Researcher: The target is TATA-box binding protein (TBP) from Candidatus Micrarchaeota: MVKAKNPKKVSKSKPVAKESVKERGNSSLDNPKINIQNIVVSADLHATIDLYSLSKDVKAVDYEPEQFPGAIFRVPESKAIILFKNGKMICTGSKTEKEVKEVLDYVSKVVSKFVVSLN

The starting nanobody is: QVQLVESGGGSVQAGGSLRLSCAASGVLENILGMGWFRQAPGKQREFVAAITIRDGDTYYADSVKGRFTITRDNAKNTMYLQMDSLKPEDTAVYYCNALRILRGSGYRLYWGQGTQVTVSS

Co-folded model of the target and the binder:
């Protein structure tokens, strides 16, 4: 198992910039509908985490370093979090920025008791 | 269904180098990380190195830091382990694995078959 990953990278569907406008005013081409299917976020808690104690006390967390060096949080609604000892993490499965914030807040709260040192 | 095939193992003298490859095929969506592990005869399997797919963050066991380098070619879905300054203690079967996130908050680890690395004095 491994250390966390880093910097936030948000995968977003982006609207295609309006192209040649006017004339050809097909309004659907000017305003495409956007459906965000999945947001993948990299985050860094800037802390060293005791993953072993975390996994022993938090049932939704799997940590088996002889198989994968990060701890894996099971989160409802097809979301998952991977957290590494150095505080780097990946969060996947959110469909909105609000969901991303909620998941990150949840992880920070759960992990706070298992911080070994701040970085 | 993810299949992982290691290659590049062999025999070298101490101080030599080898480069291992792990080619991934099958259903590769939602693979978030890949890693190398090794198992010497009579010992437990141990972590060697790992890399995250999107950000390319790397992680190493203390025993290999500075000597081994993990990289990935995203276009070829292939992970590499460059092993320099090899020591007899590096002798082991090396396995790659991959972590895939599944629907319903599940995950799965996939393992390759292993490739033998032998370092003689």
């Amino acid at each position: 198992m491994v250390k966390a990953k880093n910097p936030k990278k948000v995968s977003k569907s982006k609207p295609v910039a309006k192209e040649s406008v006017k004339e050809r005013g097909n309004s659907s081409l000017d305003n495409p509908k956007i459906n965000i299917q999945n947001i993948v976020v990299s985050a860094d808690l800037h802390a060293t985490i005791d993953l072993y104690s975390l996994s022993k006390d938090v049932k939704a967390v799997d940590y088996e370093p002889e198989q994968f060096p990060g701890a894996i949080f099971r989160v409802p609604e097809s979301k998952a979090i991977i957290l590494f000892k150095n505080g780097k993490m990946i969060c996947t499965g959110s469909k909105t920025e609000k969901e991303v914030k909620e998941v990150l807040d949840y992880v920070s709260k759960v992990v706070s008791k298992f911080v070994v040192s701040l970085n | 269904q993810v299949q992982l095939v290691e290659s590049g193992g062999g025999s070298v003298q101490a101080g030599g180098s080898l480069r291992l490859s792990c080619a991934a095929s099958g259903v590769l969506e939602n693979i978030l990380g890949m890693g190398w592990f090794r198992q010497a005869p009579g010992k437990q399997r141990e972590f060697v190195a790992a890399i995250t797919i999107r950000d390319g963050d790397t992680y190493y066991a203390d025993s290999v830091k500075g000597r081994f380098t993990i990289t990935r070619d995203n276009a070829k879905n292939t992970m590499y382990l460059q092993m320099d300054s090899l020591k007899p203690e590096d002798t082991a079967v090396y396995y790659c694995n991959a972590l895939r996130i599944l629907r319903g908050s599940g995950y799965r680890l996939y393992w390759g078959q292993g490739t033998q690395v032998t370092v003689s004095s």

Modeller: Every structure and outcome here comes from prediction, not from measurement.

Researcher: Briefly, what does the binder mutation Asp55Leu do to binding?

Modeller: It impairs predicted binding. In CDR2, Asp55 hydrogen-bonds to target Ser42. Leucine instead rests against target Val10, Val40 and Ser42, the pose shifts, and binder Thr52 loses target Phe84. The new packing apparently does not compensate, so Asp55 stays.

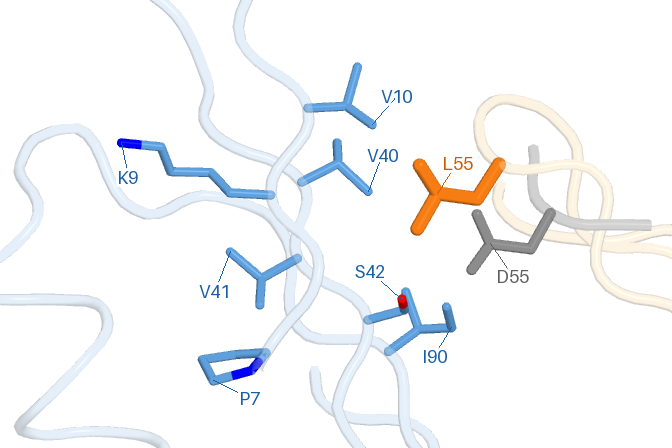
Asp55Leu, with the old side chain gray, the new one orange, and target residues including Val10, Val40 and Ser42 blue. Here and below, any dashes link polar atoms that lie close in one sampled model; the text follows the consensus of the predictions, so the two can differ.

Researcher: How does Thr52Gly with Leu109Arg compare with the best design so far?

Modeller: It probably underperforms by a wide margin. Thr52 in CDR2 touches target Phe84 and Ile90, and Leu109 in CDR3 touches target Gln67 and Phe68. The mutant has no reliable pose. Removing a side chain or putting charge into a packed site could each be responsible.

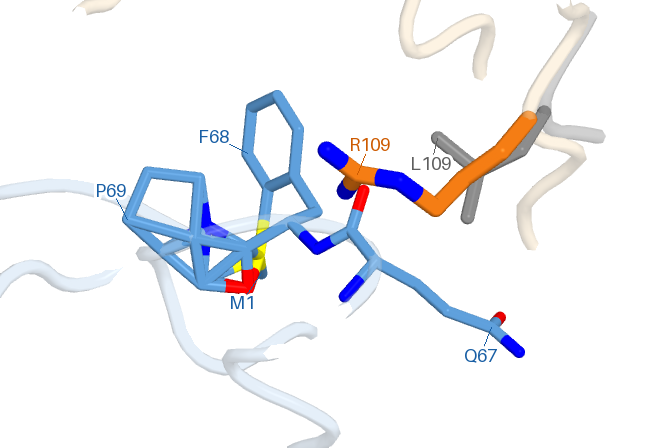
Leu109Arg, overlaid on the earlier design's pose, near target Gln67, Phe68 and Pro69.

Researcher: Is binding enhanced by Asn97Tyr?

Modeller: No, predicted binding is greatly diminished. Asn97 in CDR3 hydrogen-bonds to the backbone of target Gln67, while the mutant cannot be placed with confidence. A bulky ring may not fit where the small amide does.

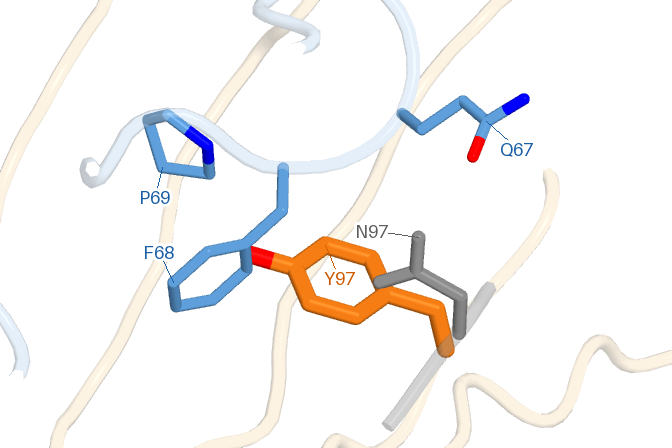
Asn97Tyr beside target Gln67, Phe68 and Pro69.

Researcher: Do Leu99Phe and Leu109Tyr together make a weaker binder?

Modeller: Yes, it is predicted to be weaker. Both CDR3 positions keep their target partners: Phe68, Ile72 and Ile82 for 99, and Gln67 and Phe68 for 109. However, binder Ile101 loses target Ala80, and binder Gly104 loses its backbone hydrogen bond to target Ser78. One or both rings may displace the loop.

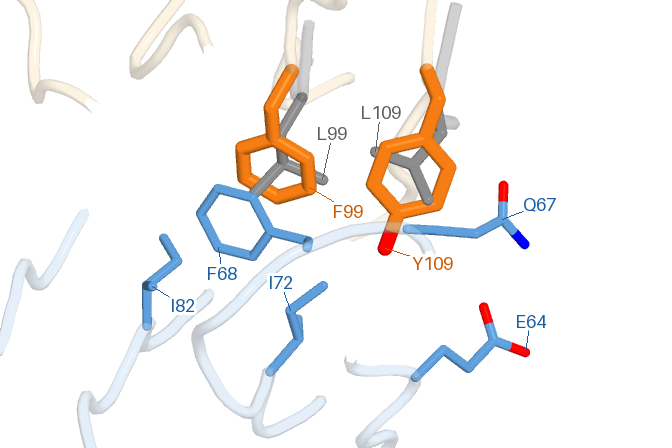
Leu99Phe and Leu109Tyr with target Gln67, Phe68, Ile72 and Ile82.

Researcher: Would Thr52Ile be worth keeping?

Modeller: No, modelled binding declines sharply. Isoleucine still meets target Phe84 and Ile90, but binder Leu99 loses target Ile82. Threonine's smaller size or its hydroxyl may matter, though the contacts hardly explain so large a drop.

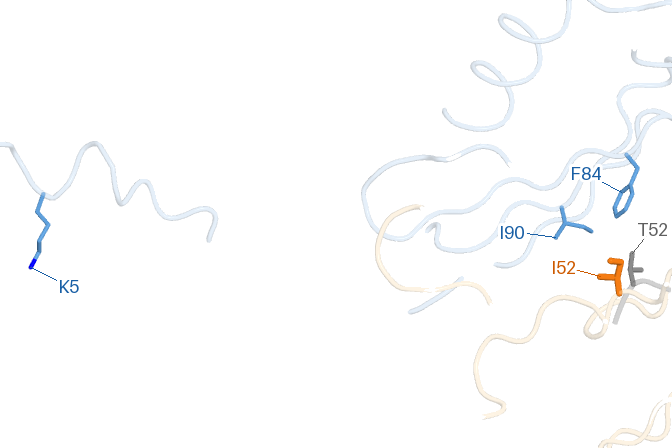
Thr52Ile next to target Phe84 and Ile90.

Researcher: What happens to affinity with Gly106Asp?

Modeller: Predicted affinity rises, making this the best design so far. Neither residue at this CDR3 position holds a steady target contact, and binder Gly104 loses its backbone hydrogen bond to target Ser78, so these contacts leave the gain unexplained.

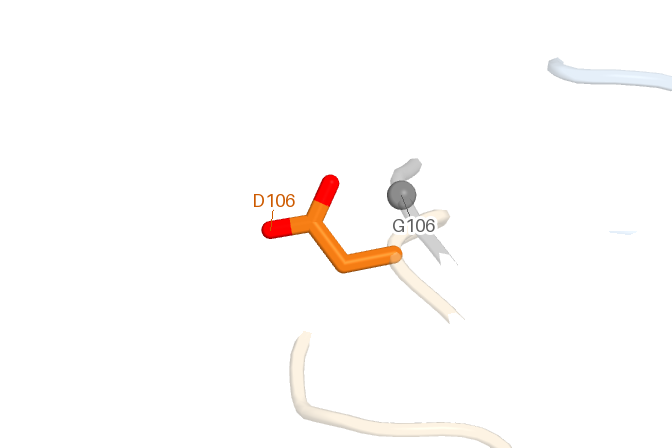
Gly106Asp, with no target residue close enough to draw.

Researcher: In short, how does adding Gly33Ser affect binding?

Modeller: It has essentially no predicted effect. Gly33 in CDR1 only grazes target Phe68, whereas serine packs against it. Meanwhile, binder Ile101 loses target Thr92 and binder Leu109 loses target Phe68, perhaps cancelling the benefit. Glycine stays.

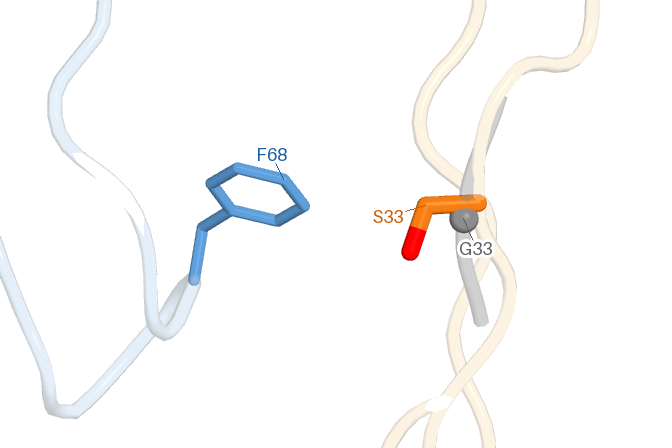
Gly33Ser beside target Phe68.

Researcher: How does Arg54Leu with Ser105Gly compare with the best design so far?

Modeller: It probably outperforms it, and both mutations carry forward. In CDR2, Arg54 lies against target Val40, while leucine lies against target Ser42. In CDR3, Ser105 contacts target Arg74, while glycine only brushes that residue and target Ser78, Lys79 and Ala80. Leucine may suit the uncharged strand, or glycine may relax the loop; their contributions cannot be separated.

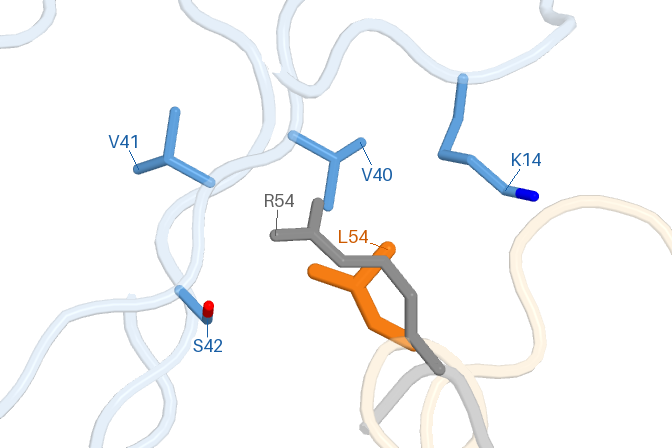
Arg54Leu near target Val40, Val41 and Ser42.

Researcher: Does Asn30Asp enhance binding?

Modeller: No, computed binding is essentially unaltered. Asn30 in CDR1 skims target Asn38, and aspartate makes no lasting contact, suggesting a peripheral position. The mutation is not kept.

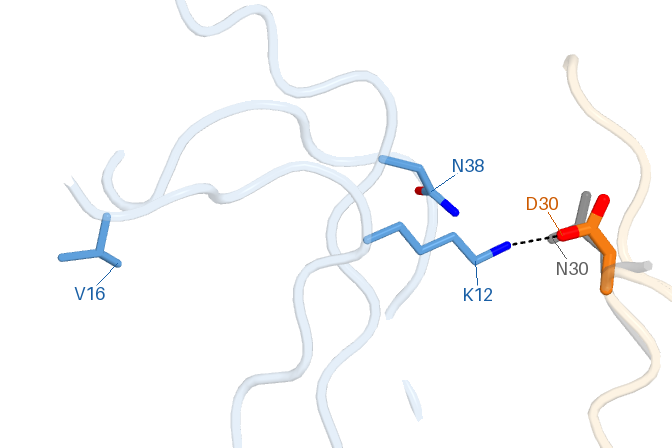
Asn30Asp with target Lys12, Val16 and Asn38.

Researcher: Does Leu32Gln make a weaker binder?

Modeller: No, a stronger one by prediction, and it is kept. Leu32 in CDR1 touches target Ile82 and Thr92, while glutamine retains only Ile82. A polar tip may be more comfortable here, but the contacts do not account for the gain.

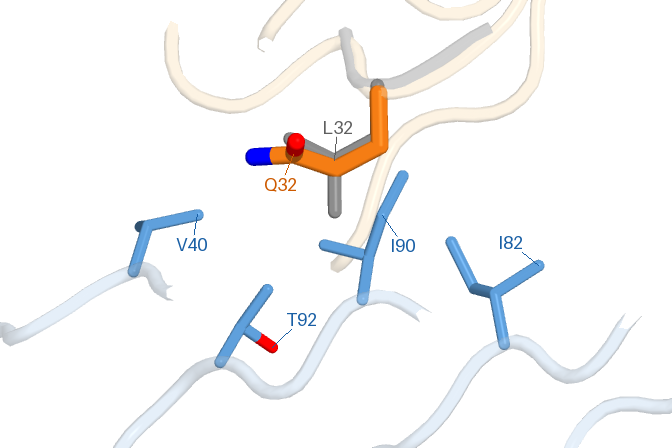
Leu32Gln among target Val40, Ile82, Ile90 and Thr92.

Researcher: Would Glu29Asp with Gly33Ala be worth adopting?

Modeller: Not especially; expected binding barely changes, and neither is kept. In CDR1, position 29 has no stable target contact with either acid. Alanine at 33 makes fuller contact with target Phe68, as serine does, again without evident benefit.

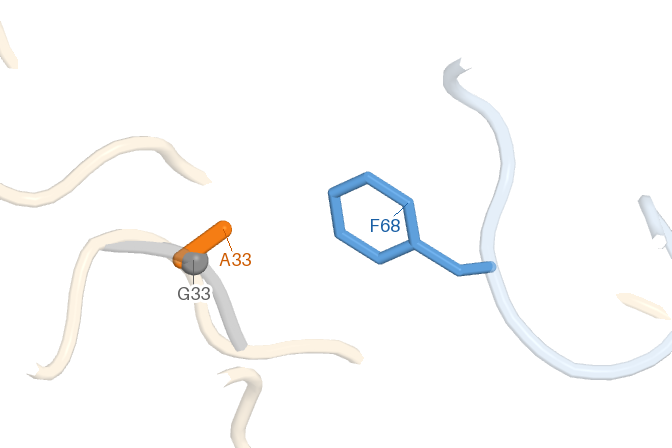
Gly33Ala beside target Phe68.

Researcher: What happens to affinity when Arg103Pro is introduced?

Modeller: Predicted affinity holds steady. Arg103 in CDR3 scarcely reaches target Ser78, and proline has no steady partner, so there seems little to lose. Arginine stays.

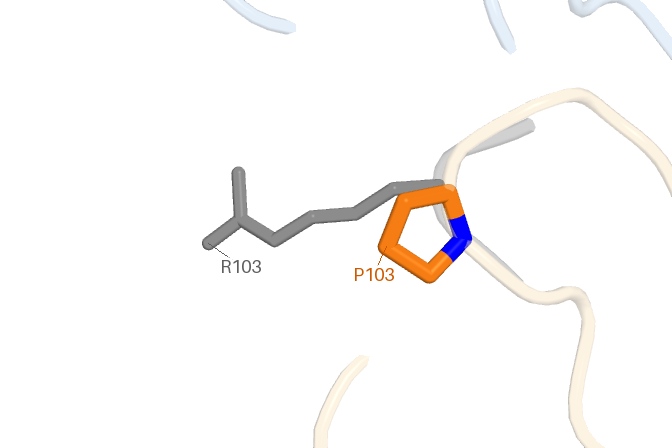
Arg103Pro, with no target residue near enough to show.

Researcher: Briefly, Gln32Asn and binding?

Modeller: It impairs modelled binding. The shorter amide still touches target Ile82, but binder Ile101 loses target Ala80, and binder Tyr107 loses its hydrogen bond to target Asp62. Glutamine's length may help support CDR3, and it stays.

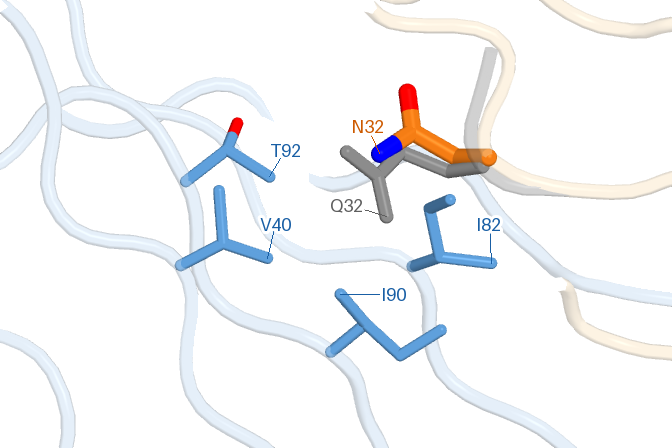
Gln32Asn among target Val40, Ile82, Ile90 and Thr92.

Researcher: How does Leu109Ile fare against the best design so far?

Modeller: It probably matches it. Leucine contacts target Gln67 and Phe68, and isoleucine only Gln67, so reaching Phe68 from here looks dispensable. Leucine is retained.

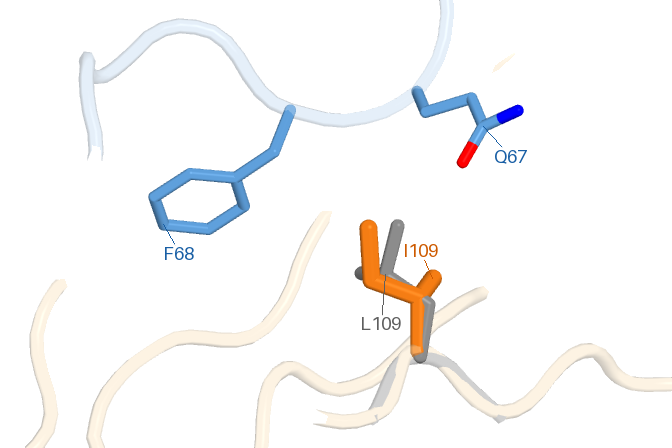
Leu109Ile next to target Gln67 and Phe68.

Researcher: Is binding enhanced in the mutant with Tyr59Val and Ile101Tyr?

Modeller: No, predicted binding is much diminished. In CDR2, position 59 still touches target Phe84. In CDR3, Ile101 sits against target Ala80 and Ile82, whereas tyrosine meets target Ile72 and Ala80 and hydrogen-bonds to the target backbone at Phe73 and Ile81.

Elsewhere, binder Gln32 trades target Ile82 for Ala80 and a hydrogen bond to Thr92, binder Phe37 gains target Phe68, and binder Leu54 loses target Val41 and Ser42. The extra hydrogen bonds apparently cannot offset the rearranged packing, and either mutation could be the cause.

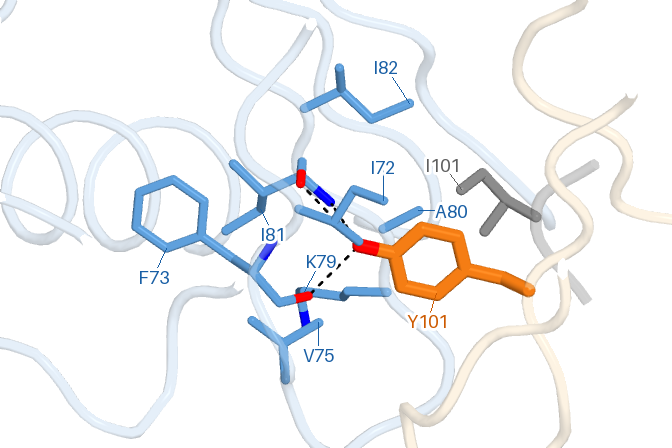
Ile101Tyr with target Ile72, Phe73, Ala80, Ile81 and Ile82.

Researcher: Does Asp55Asn make a weaker binder?

Modeller: No, predicted binding is about unchanged. The hydrogen bond to target Ser42 gives way to a faint touch, so that bond seems inessential. Leucine's penalty here may instead reflect its hydrophobic character or the shifted pose. Aspartate stays.

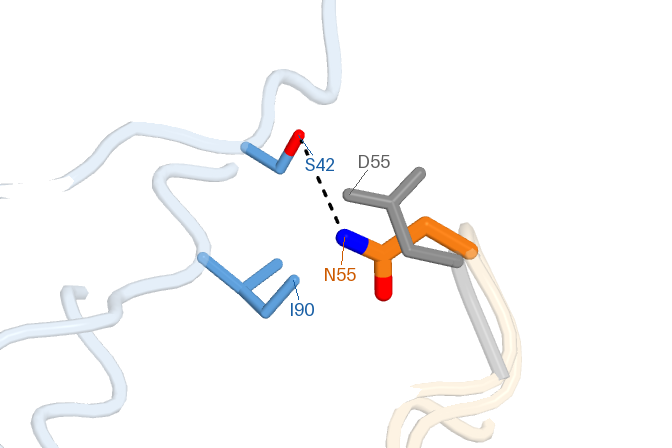
Asp55Asn near target Ser42 and Ile90.

Researcher: Which design is best overall?

Modeller: The one carrying Leu32Gln, Arg54Leu, Ser105Gly and Gly106Asp, which is predicted to bind far better than the start: QVQLVESGGGSVQAGGSLRLSCAASGVLENIQGMGWFRQAPGKQREFVAAITILDGDTYYADSVKGRFTITRDNAKNTMYLQMDSLKPEDTAVYYCNALRILRGGDYRLYWGQGTQVTVSS

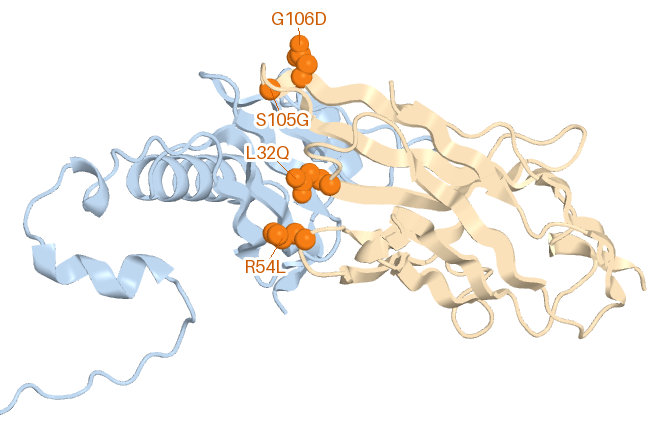
The final complex, with the target pale blue, the binder pale orange and the mutated side chains as orange spheres.

Researcher: What does this target want from a binder?

Modeller: The predictions favor hydrophobic packing on its strands, supported by polar contacts. In the confidently modelled final interface, binder Leu99 and Ile101 together cover target Phe68, Ile72, Ala80 and Ile82. Binder Thr52 and Tyr59 share target Phe84, and binder Leu54 lies along target Val40 to Ser42. Framework residues Phe37, Phe47 and Trp111, with binder Ala50 and Leu109, cradle the target loop from Glu66 to Pro69.

Binder Asn97, Tyr107 and Asp55 hydrogen-bond to target Gln67, Asp62 and Ser42, respectively. Binder Asp57 forms a salt bridge with target Lys88, and binder Asp106 with target Arg74, although that pairing is absent when Asp106 first appears.

The favored side chains are a long amide at 32, threonine at 52, a small polar residue at 55, asparagine at 97, an acid at 106 and an aliphatic residue at 109, along with the Leu54 and Gly105 pair. The predictions argue against Thr52Ile, Asp55Leu, Asn97Tyr and Gln32Asn, and against the pairs Thr52Gly with Leu109Arg, Leu99Phe with Leu109Tyr, and Tyr59Val with Ile101Tyr. Every mutant that adds an aromatic ring to CDR3 is predicted to bind worse, so extra bulk at those contacts is best avoided.